Scientist: The target is L-rhamnose mutarotase from Alphaproteobacteria.

Target sequence: MSNAMPAPTTRHVLLLDIHPDDANVSAYRDWHRAGGPPEAITRSIRQSGIVSLEIWHMFDRLAMVMETAPGFSFEAKAAADAADPDVQAWEALMDQFQRRLPSAPTDTKWVRAQRIYSLDDQP

Starting binder sequence: MSEEEKKSLKELEKLLKKLRKELRKEEGVTEEEIERIIESFRKTFEMARKGGLNLKKIVKSLAKAGKRSKKGIRQAAKDAREEAERRERREIR

Predicted starting complex, target first:
Amino acid sequence: MSNAMPAPTTRHVLLLDIHPDDANVSAYRDWHRAGGPPEAITRSIRQSGIVSLEIWHMFDRLAMVMETAPGFSFEAKAAADAADPDVQAWEALMDQFQRRLPSAPTDTKWVRAQRIYSLDDQP
Amino acid sequence: MSEEEKKSLKELEKLLKKLRKELRKEEGVTEEEIERIIESFRKTFEMARKGGLNLKKIVKSLAKAGKRSKKGIRQAAKDAREEAERRERREIR
Repeated sequence: MSNAMPAPTTRHVLLLDIHPDDANVSAYRDWHRAGGPPEAITRSIRQSGIVSLEIWHMFDRLAMVMETAPGFSFEAKAAADAADPDVQAWEALMDQFQRRLPSAPTDTKWVRAQRIYSLDDQP
Repeated sequence: MSEEEKKSLKELEKLLKKLRKELRKEEGVTEEEIERIIESFRKTFEMARKGGLNLKKIVKSLAKAGKRSKKGIRQAAKDAREEAERRERREIR
């Protein structure tokens, strides 16, 4: 019987926009279906300490919900990605569909959201 | 291939020639690794072409990706050198 008590993870929410026309959204969804992304991308994600990653879409907005294992570092992932040409090529392809948030820092695509409420923090 | 696609392909090859030249200057990357990078970018262009995507935008995005790859490779080599120096100092102590 597998243990249902995994190591603690941290949840992150990241935001990005998408060009919202139907054809663009449909193509973007197709690229992310099971087997759609190149295997190297999935491997890179799994090797970085990302335990779960989902992308959600509404209107012109994408939300990425990630859970990461202890030891995960956004800085280390960014450095690994920058040095990985398969990731860079995939990101170049994804740029066709995606639109940066108006206030995003110039060197950032997915912007980390700040958590402003947690039920666990309440009395 | 359309005239616009041929123009974008020429721009891609110009980009790749420049990228190859720049990567050859970088510590920590082999010729074999450079050619794998170049081929990955070519494959991405072809995927975009077959998918009917805007090839001018793809080439622009690949140019940015090439700059990031060069920076990332340079930083990885710097980090590796600094770690080796720290390890050597610990062994001397």

All structures and changes in binding here are computed, not measured.

What happens in the first step, I73Y, in the binder's third helix?

Colleague: Predicted affinity is lower. The binder's Ile73 only grazes target Ala83, and the tyrosine variant cannot be placed reliably on the target, so the contacts don't explain the loss. The starting design remains the reference, the best so far, on which the next substitution is made.

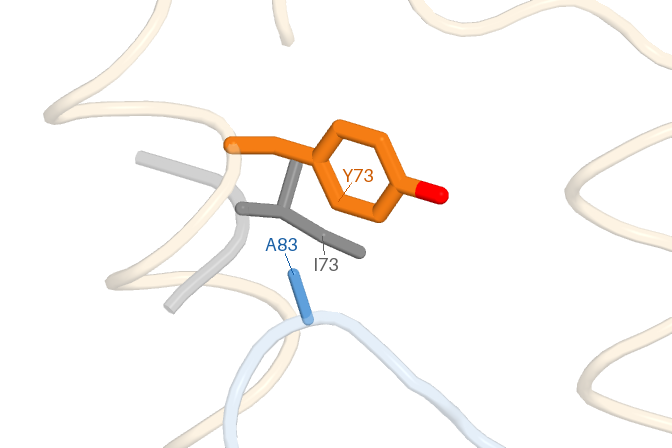
I73Y beside target Ala83, with the old side chain gray, the new one orange and target residues blue. Dashes in these pictures mark polar contacts in a single prediction; a bond that most other predictions lack is treated as absent in the text.

Scientist: What about F41M, in the second helix?

Colleague: The calculation disfavors it. The binder's Phe41 rests against target Ala89, while the methionine variant has no dependable binding mode. A rigid ring may cover alanine's small methyl group better than a flexible chain can.

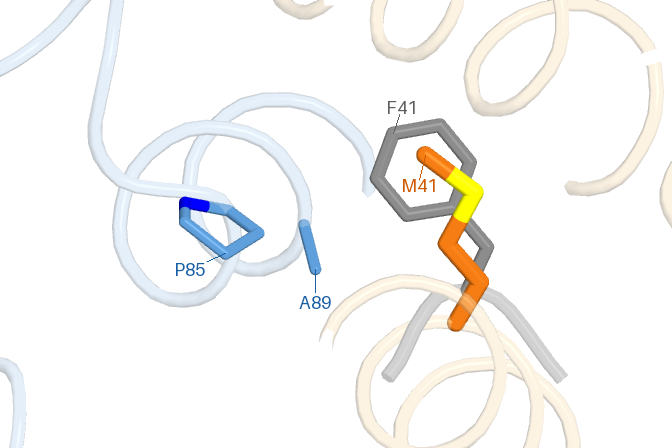
F41M with target Pro85 and Ala89.

Scientist: And S40D, next door?

Colleague: Predicted affinity is much lower. The binder's Ser40 hydrogen-bonds to target Asp86. The variant's placement is uncertain, but aspartate would remove the hydroxyl donor and put one negative charge beside another, a plausible cause.

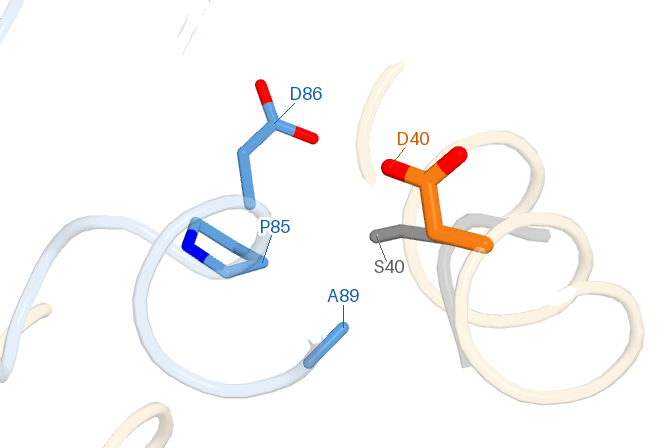
S40D with target Pro85, Asp86 and Ala89.

Scientist: How does G72L fare, in the third helix?

Colleague: It is disfavored by the calculation. The binder's Gly72 just brushes target Ala82 and Ala83, and with leucine no trustworthy complex emerges. There may be little room for a side chain there, although such faint contacts leave the cause open.

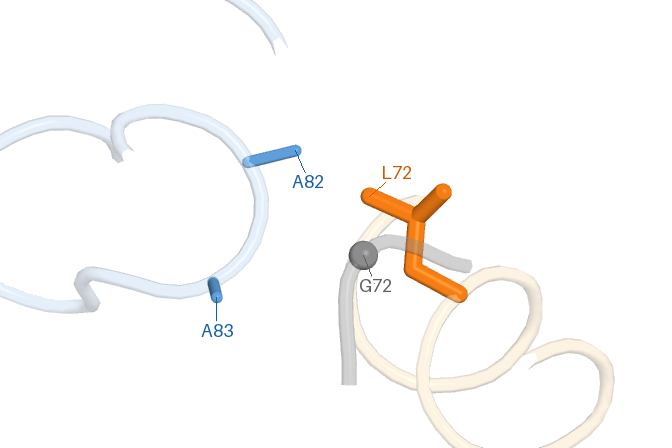
G72L with target Ala82 and Ala83.

Scientist: What does S61L do, earlier in that helix?

Colleague: It lowers predicted affinity sharply. The binder's Ser61 lies against target Ala92 and Asp95 and hydrogen-bonds to the aspartate. The new contacts can't be read with confidence, but leucine may be too bulky for a spot that serine fits closely.

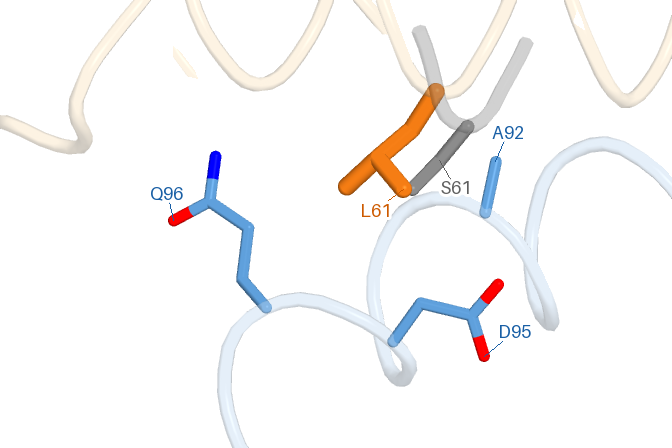
S61L with target Ala92, Asp95 and Gln96.

Scientist: Suppose two positions in the second helix change together, as S40Y/M47V.

Colleague: The calculation strongly disfavors the pair. It replaces the binder's Ser40, which bonds to target Asp86, with a large ring, and shortens Met47, which leans on target Trp31. No reliable arrangement is found. Crowding at one site or lost reach at the other could be responsible, and this step can't separate them.

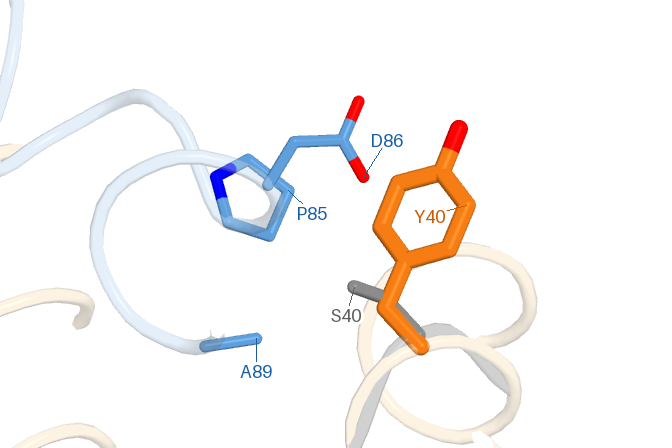
S40Y, with the variant laid onto the earlier design's pose, beside target Pro85, Asp86 and Ala89.

Scientist: What comes of A65L, in the third helix?

Colleague: Much lower predicted affinity. The binder's Ala65 sits against target Gln88, and the leucine variant finds no convincing fit. Alanine probably lets the helices approach more closely than a larger residue would.

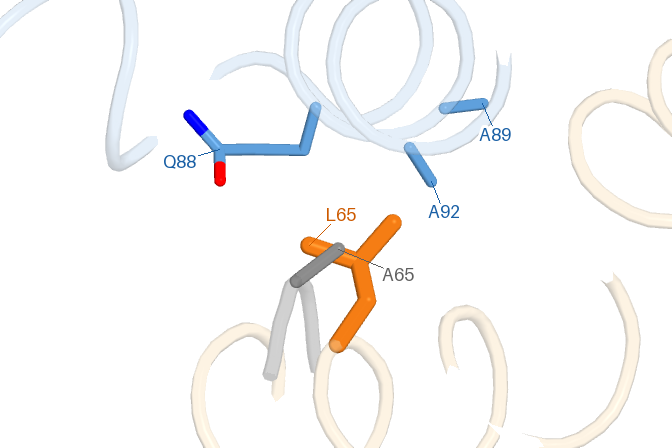
A65L with target Gln88, Ala89 and Ala92.

Scientist: And A65E, at the same position?

Colleague: That is also strongly disfavored by the calculation, and the geometry is again unresolved. Target Glu91 and Asp95 might repel a glutamate, but with both a nonpolar and a charged replacement losing, size is the simpler inference.

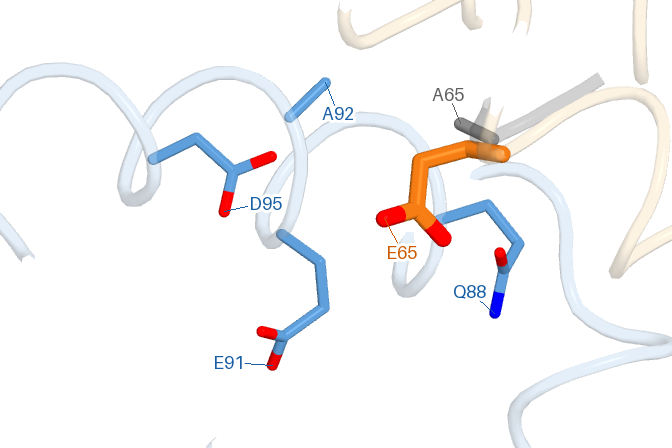
A65E with target Gln88, Glu91, Ala92 and Asp95.

Scientist: How about R68Y, a turn further along?

Colleague: Predicted affinity falls. The binder's Arg68 hydrogen-bonds to target Gln88. Where tyrosine would sit is unclear, but its stiff ring may be unable to reproduce a bond made by arginine's long, flexible side chain.

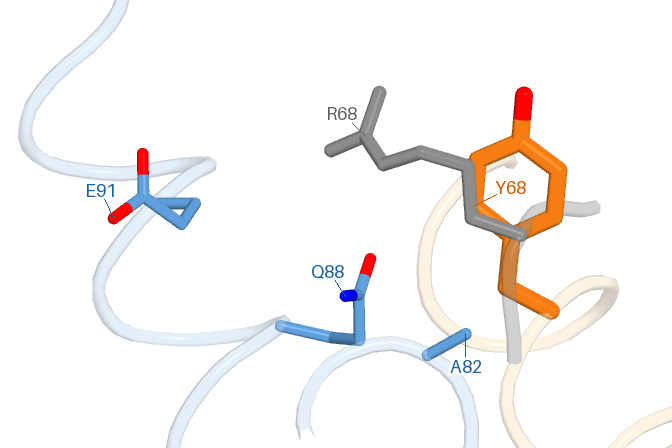
R68Y with target Ala82, Gln88 and Glu91.

Scientist: What is the effect of T44I, in the second helix?

Colleague: Predicted affinity is about the same. The binder's Thr44 touches target Ala89, and isoleucine extends that to Trp90 and Leu93. Elsewhere, binder Ser40 gains contact with target Pro85, and binder Ser61 forms a hydrogen bond to target Gln96, while binder Lys57 loses contact with that glutamine. These shifts may offset one another. The starting design is still the reference.

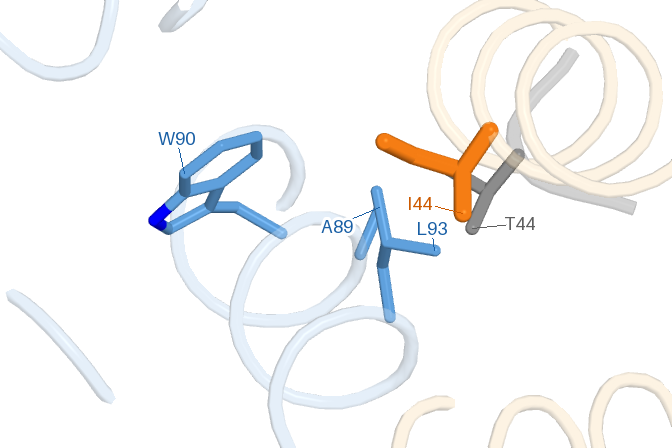
T44I with target Ala89, Trp90 and Leu93.

Scientist: What about S69L/I73Y, both in the third helix?

Colleague: Predicted affinity is much higher, and this becomes the reference. The binder's Ser69 hardly reaches target Ala82, Pro85 and Gln88, whereas leucine settles against Ala83, Asp84, Pro85 and Gln88. Binder Tyr73 only skims target Ala83 and Pro85, much as isoleucine skims Ala83.

Since I73Y alone is disfavored, the comparison points to Leu69, which probably buries nonpolar surface that serine leaves uncovered. Whether tyrosine helps once leucine is present is unknown, because S69L is not tried alone.

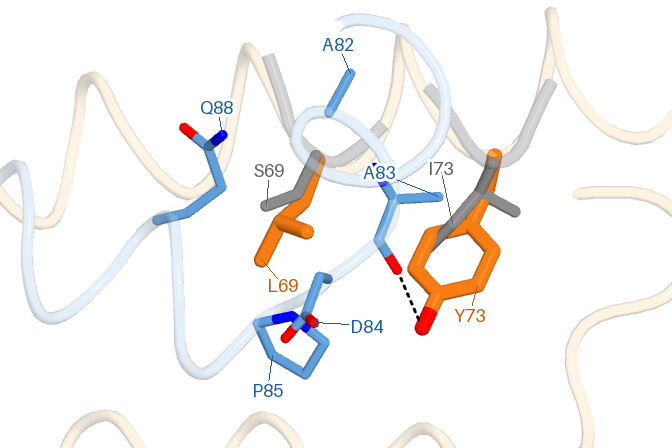
S69L/I73Y with target Ala82, Ala83, Asp84, Pro85 and Gln88.

Scientist: From there, what does R36T/L53T do, in the second helix and the following loop?

Colleague: The calculation disfavors it heavily. The binder's Arg36 rests on target Pro85, which threonine scarcely reaches. Binder Leu53 nestles against target Trp31, Leu93 and Phe97, while Thr53 meets Gln96 instead. A backbone hydrogen bond from binder Asn54 to target Gln96 also disappears, as do binder Ser61's bond and packing with target Asp95. Uncovering the hydrophobic patch is a likely cost, but neither substitution is isolated, and neither is kept.

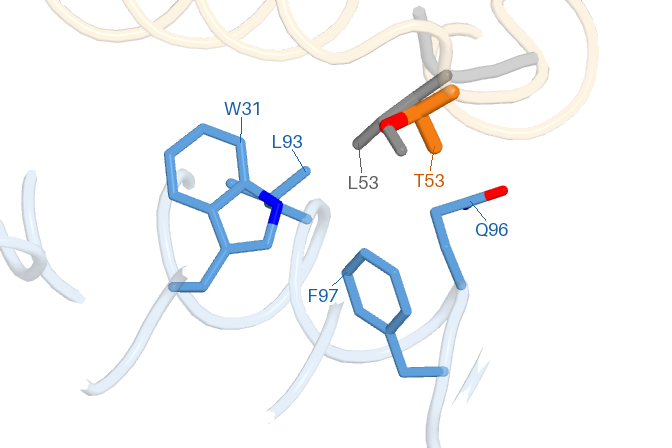
L53T with target Trp31, Leu93, Gln96 and Phe97.

Scientist: And L62K, in the third helix?

Colleague: Predicted affinity drops steeply. The binder's Leu62 covers target Ala89 and Ala92, and the lysine variant has no well-defined position on the target. Those methyl groups offer a charge nothing to pair with, so lysine presumably suits them poorly.

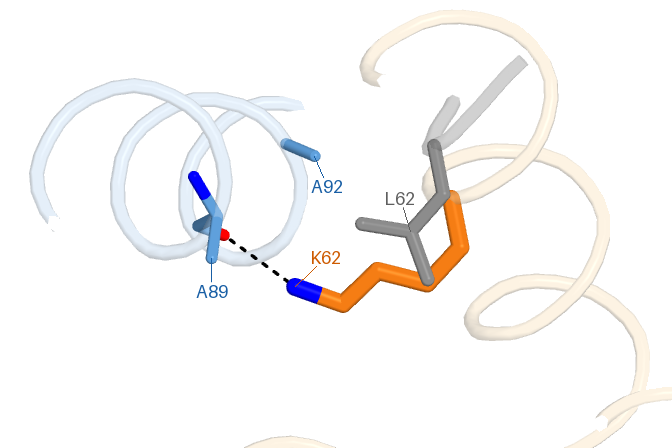
L62K with target Ala89 and Ala92.

Scientist: How does E33M turn out, in the second helix?

Colleague: It is favored by the calculation and joins the reference. Neither glutamate nor methionine at this binder position keeps a steady contact with the target, so the contacts don't explain the gain. Removing a negative charge could help against an acidic target surface, but that is conjecture.

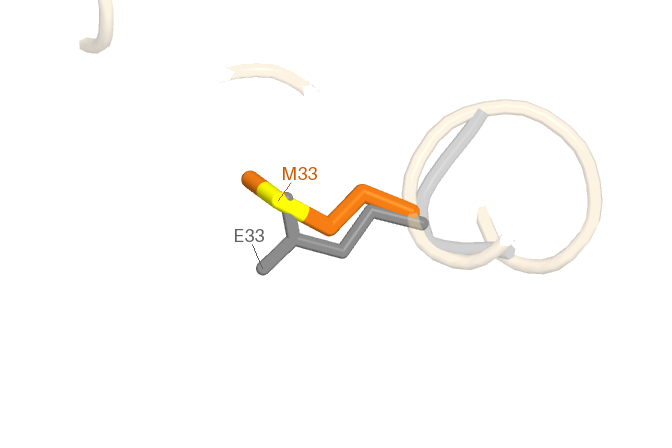
E33M, with no target residue close enough to be drawn.

Scientist: What about S61Y, in the third helix?

Colleague: Predicted affinity is lower, so serine stays. In this reference the binder's Ser61 touches target Ala92, and tyrosine spreads across Ala92, Asp95 and Gln96, so broader contact isn't enough. Serine's earlier hydrogen bond to Asp95 is absent from this reference, which makes bulk the likelier problem shared by tyrosine and leucine.

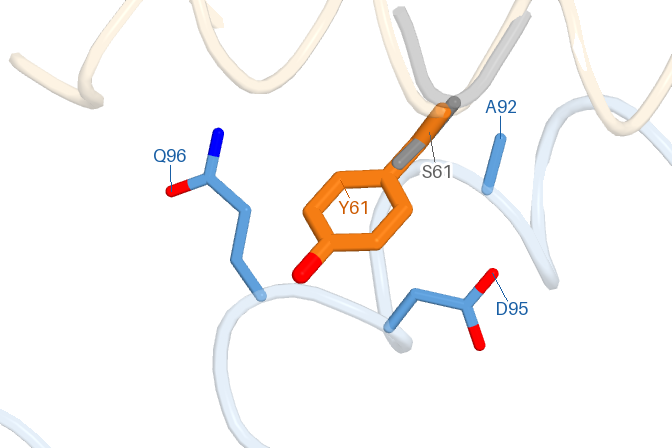
S61Y with target Ala92, Asp95 and Gln96.

Scientist: What follows from I37A, in the second helix?

Colleague: Higher predicted affinity, and the substitution is carried into the reference. Alanine keeps isoleucine's contact with target Pro85, and binder Ser40 now also presses against target Asp86. Meanwhile, binder Leu69 loses contact with target Asp84, and binder Tyr73 loses a hydrogen bond to the backbone of target Ala83. The smaller side chain may let the second helix sit closer, outweighing those losses.

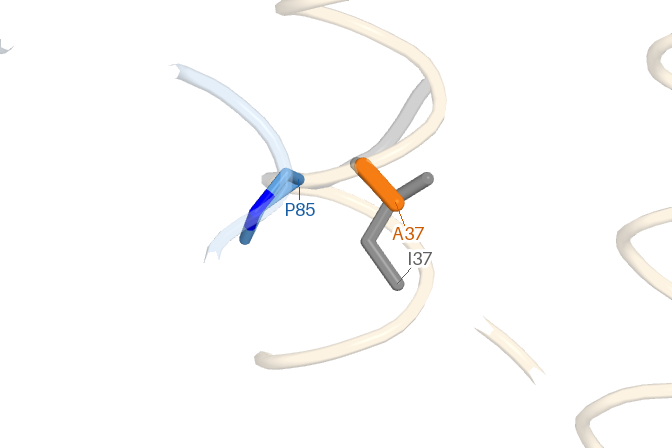
I37A with target Pro85.

Scientist: And L62K/R68N, in the third helix?

Colleague: The calculation disfavors that pair. The binder's Lys62 only grazes target Ala89 and Ala92, which leucine covers. Binder Asn68 brushes target Ala82 and Gln88 without arginine's hydrogen bond to Gln88, and binder Ser40 loses its bond to the backbone of target Pro85. The result agrees with the earlier L62K step, though the share due to R68N is unknown.

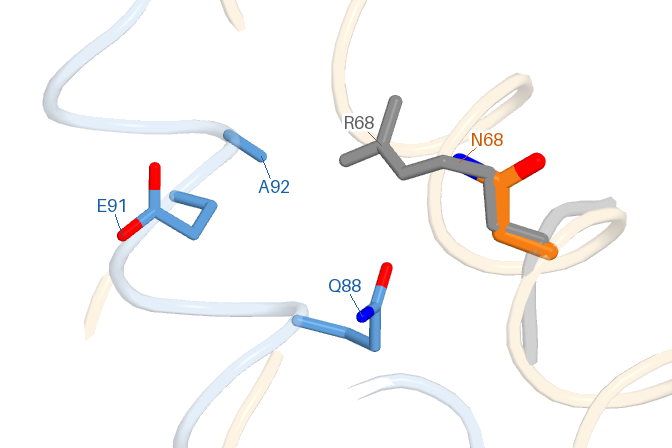
R68N with target Gln88, Glu91 and Ala92.

Scientist: Which design comes out best overall?

Colleague: The one carrying E33M/I37A/S69L/I73Y. Its predicted affinity is much higher than the starting design's, and its interface is modelled with confidence.

Final binder sequence: MSEEEKKSLKELEKLLKKLRKELRKEEGVTEEMIERAIESFRKTFEMARKGGLNLKKIVKSLAKAGKRLKKGYRQAAKDAREEAERRERREIR

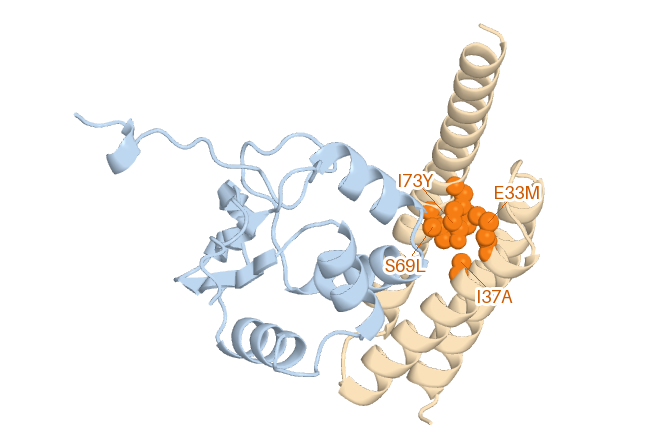
The whole final complex, with the target pale blue, the binder pale orange and side chains that differ from the start as orange spheres.

Scientist: So what does this target want from a binder?

Colleague: The predictions favor nonpolar side chains over the target's nonpolar patches. That means binder Leu69 on target Ala83 and Pro85, binder Phe41 on target Ala89, and binder Leu62 on target Ala89 and Ala92. At the other end, binder Leu53 meets target Trp31, Leu93, Gln96 and Phe97, and binder Met47 meets target Trp31 and Pro38, although those two positions are changed only in paired substitutions.

They also favor small residues at binder positions 37, 61 and 65, where the helices seem to approach closely, and hydrogen-bond donors at Ser40 and Arg68, facing target Asp86 and Gln88 respectively. Methionine is preferred to glutamate at binder position 33, for reasons that remain unclear.

On the binder, the calculations argue against bulk at 61, 65 and 72, an acid at 40 or 65, lysine at 62, methionine at 41 and tyrosine at 68. Extra size is favored where there appears to be a gap to fill, as at 69, but extra contact alone, as at 44 and 61, does not raise predicted affinity.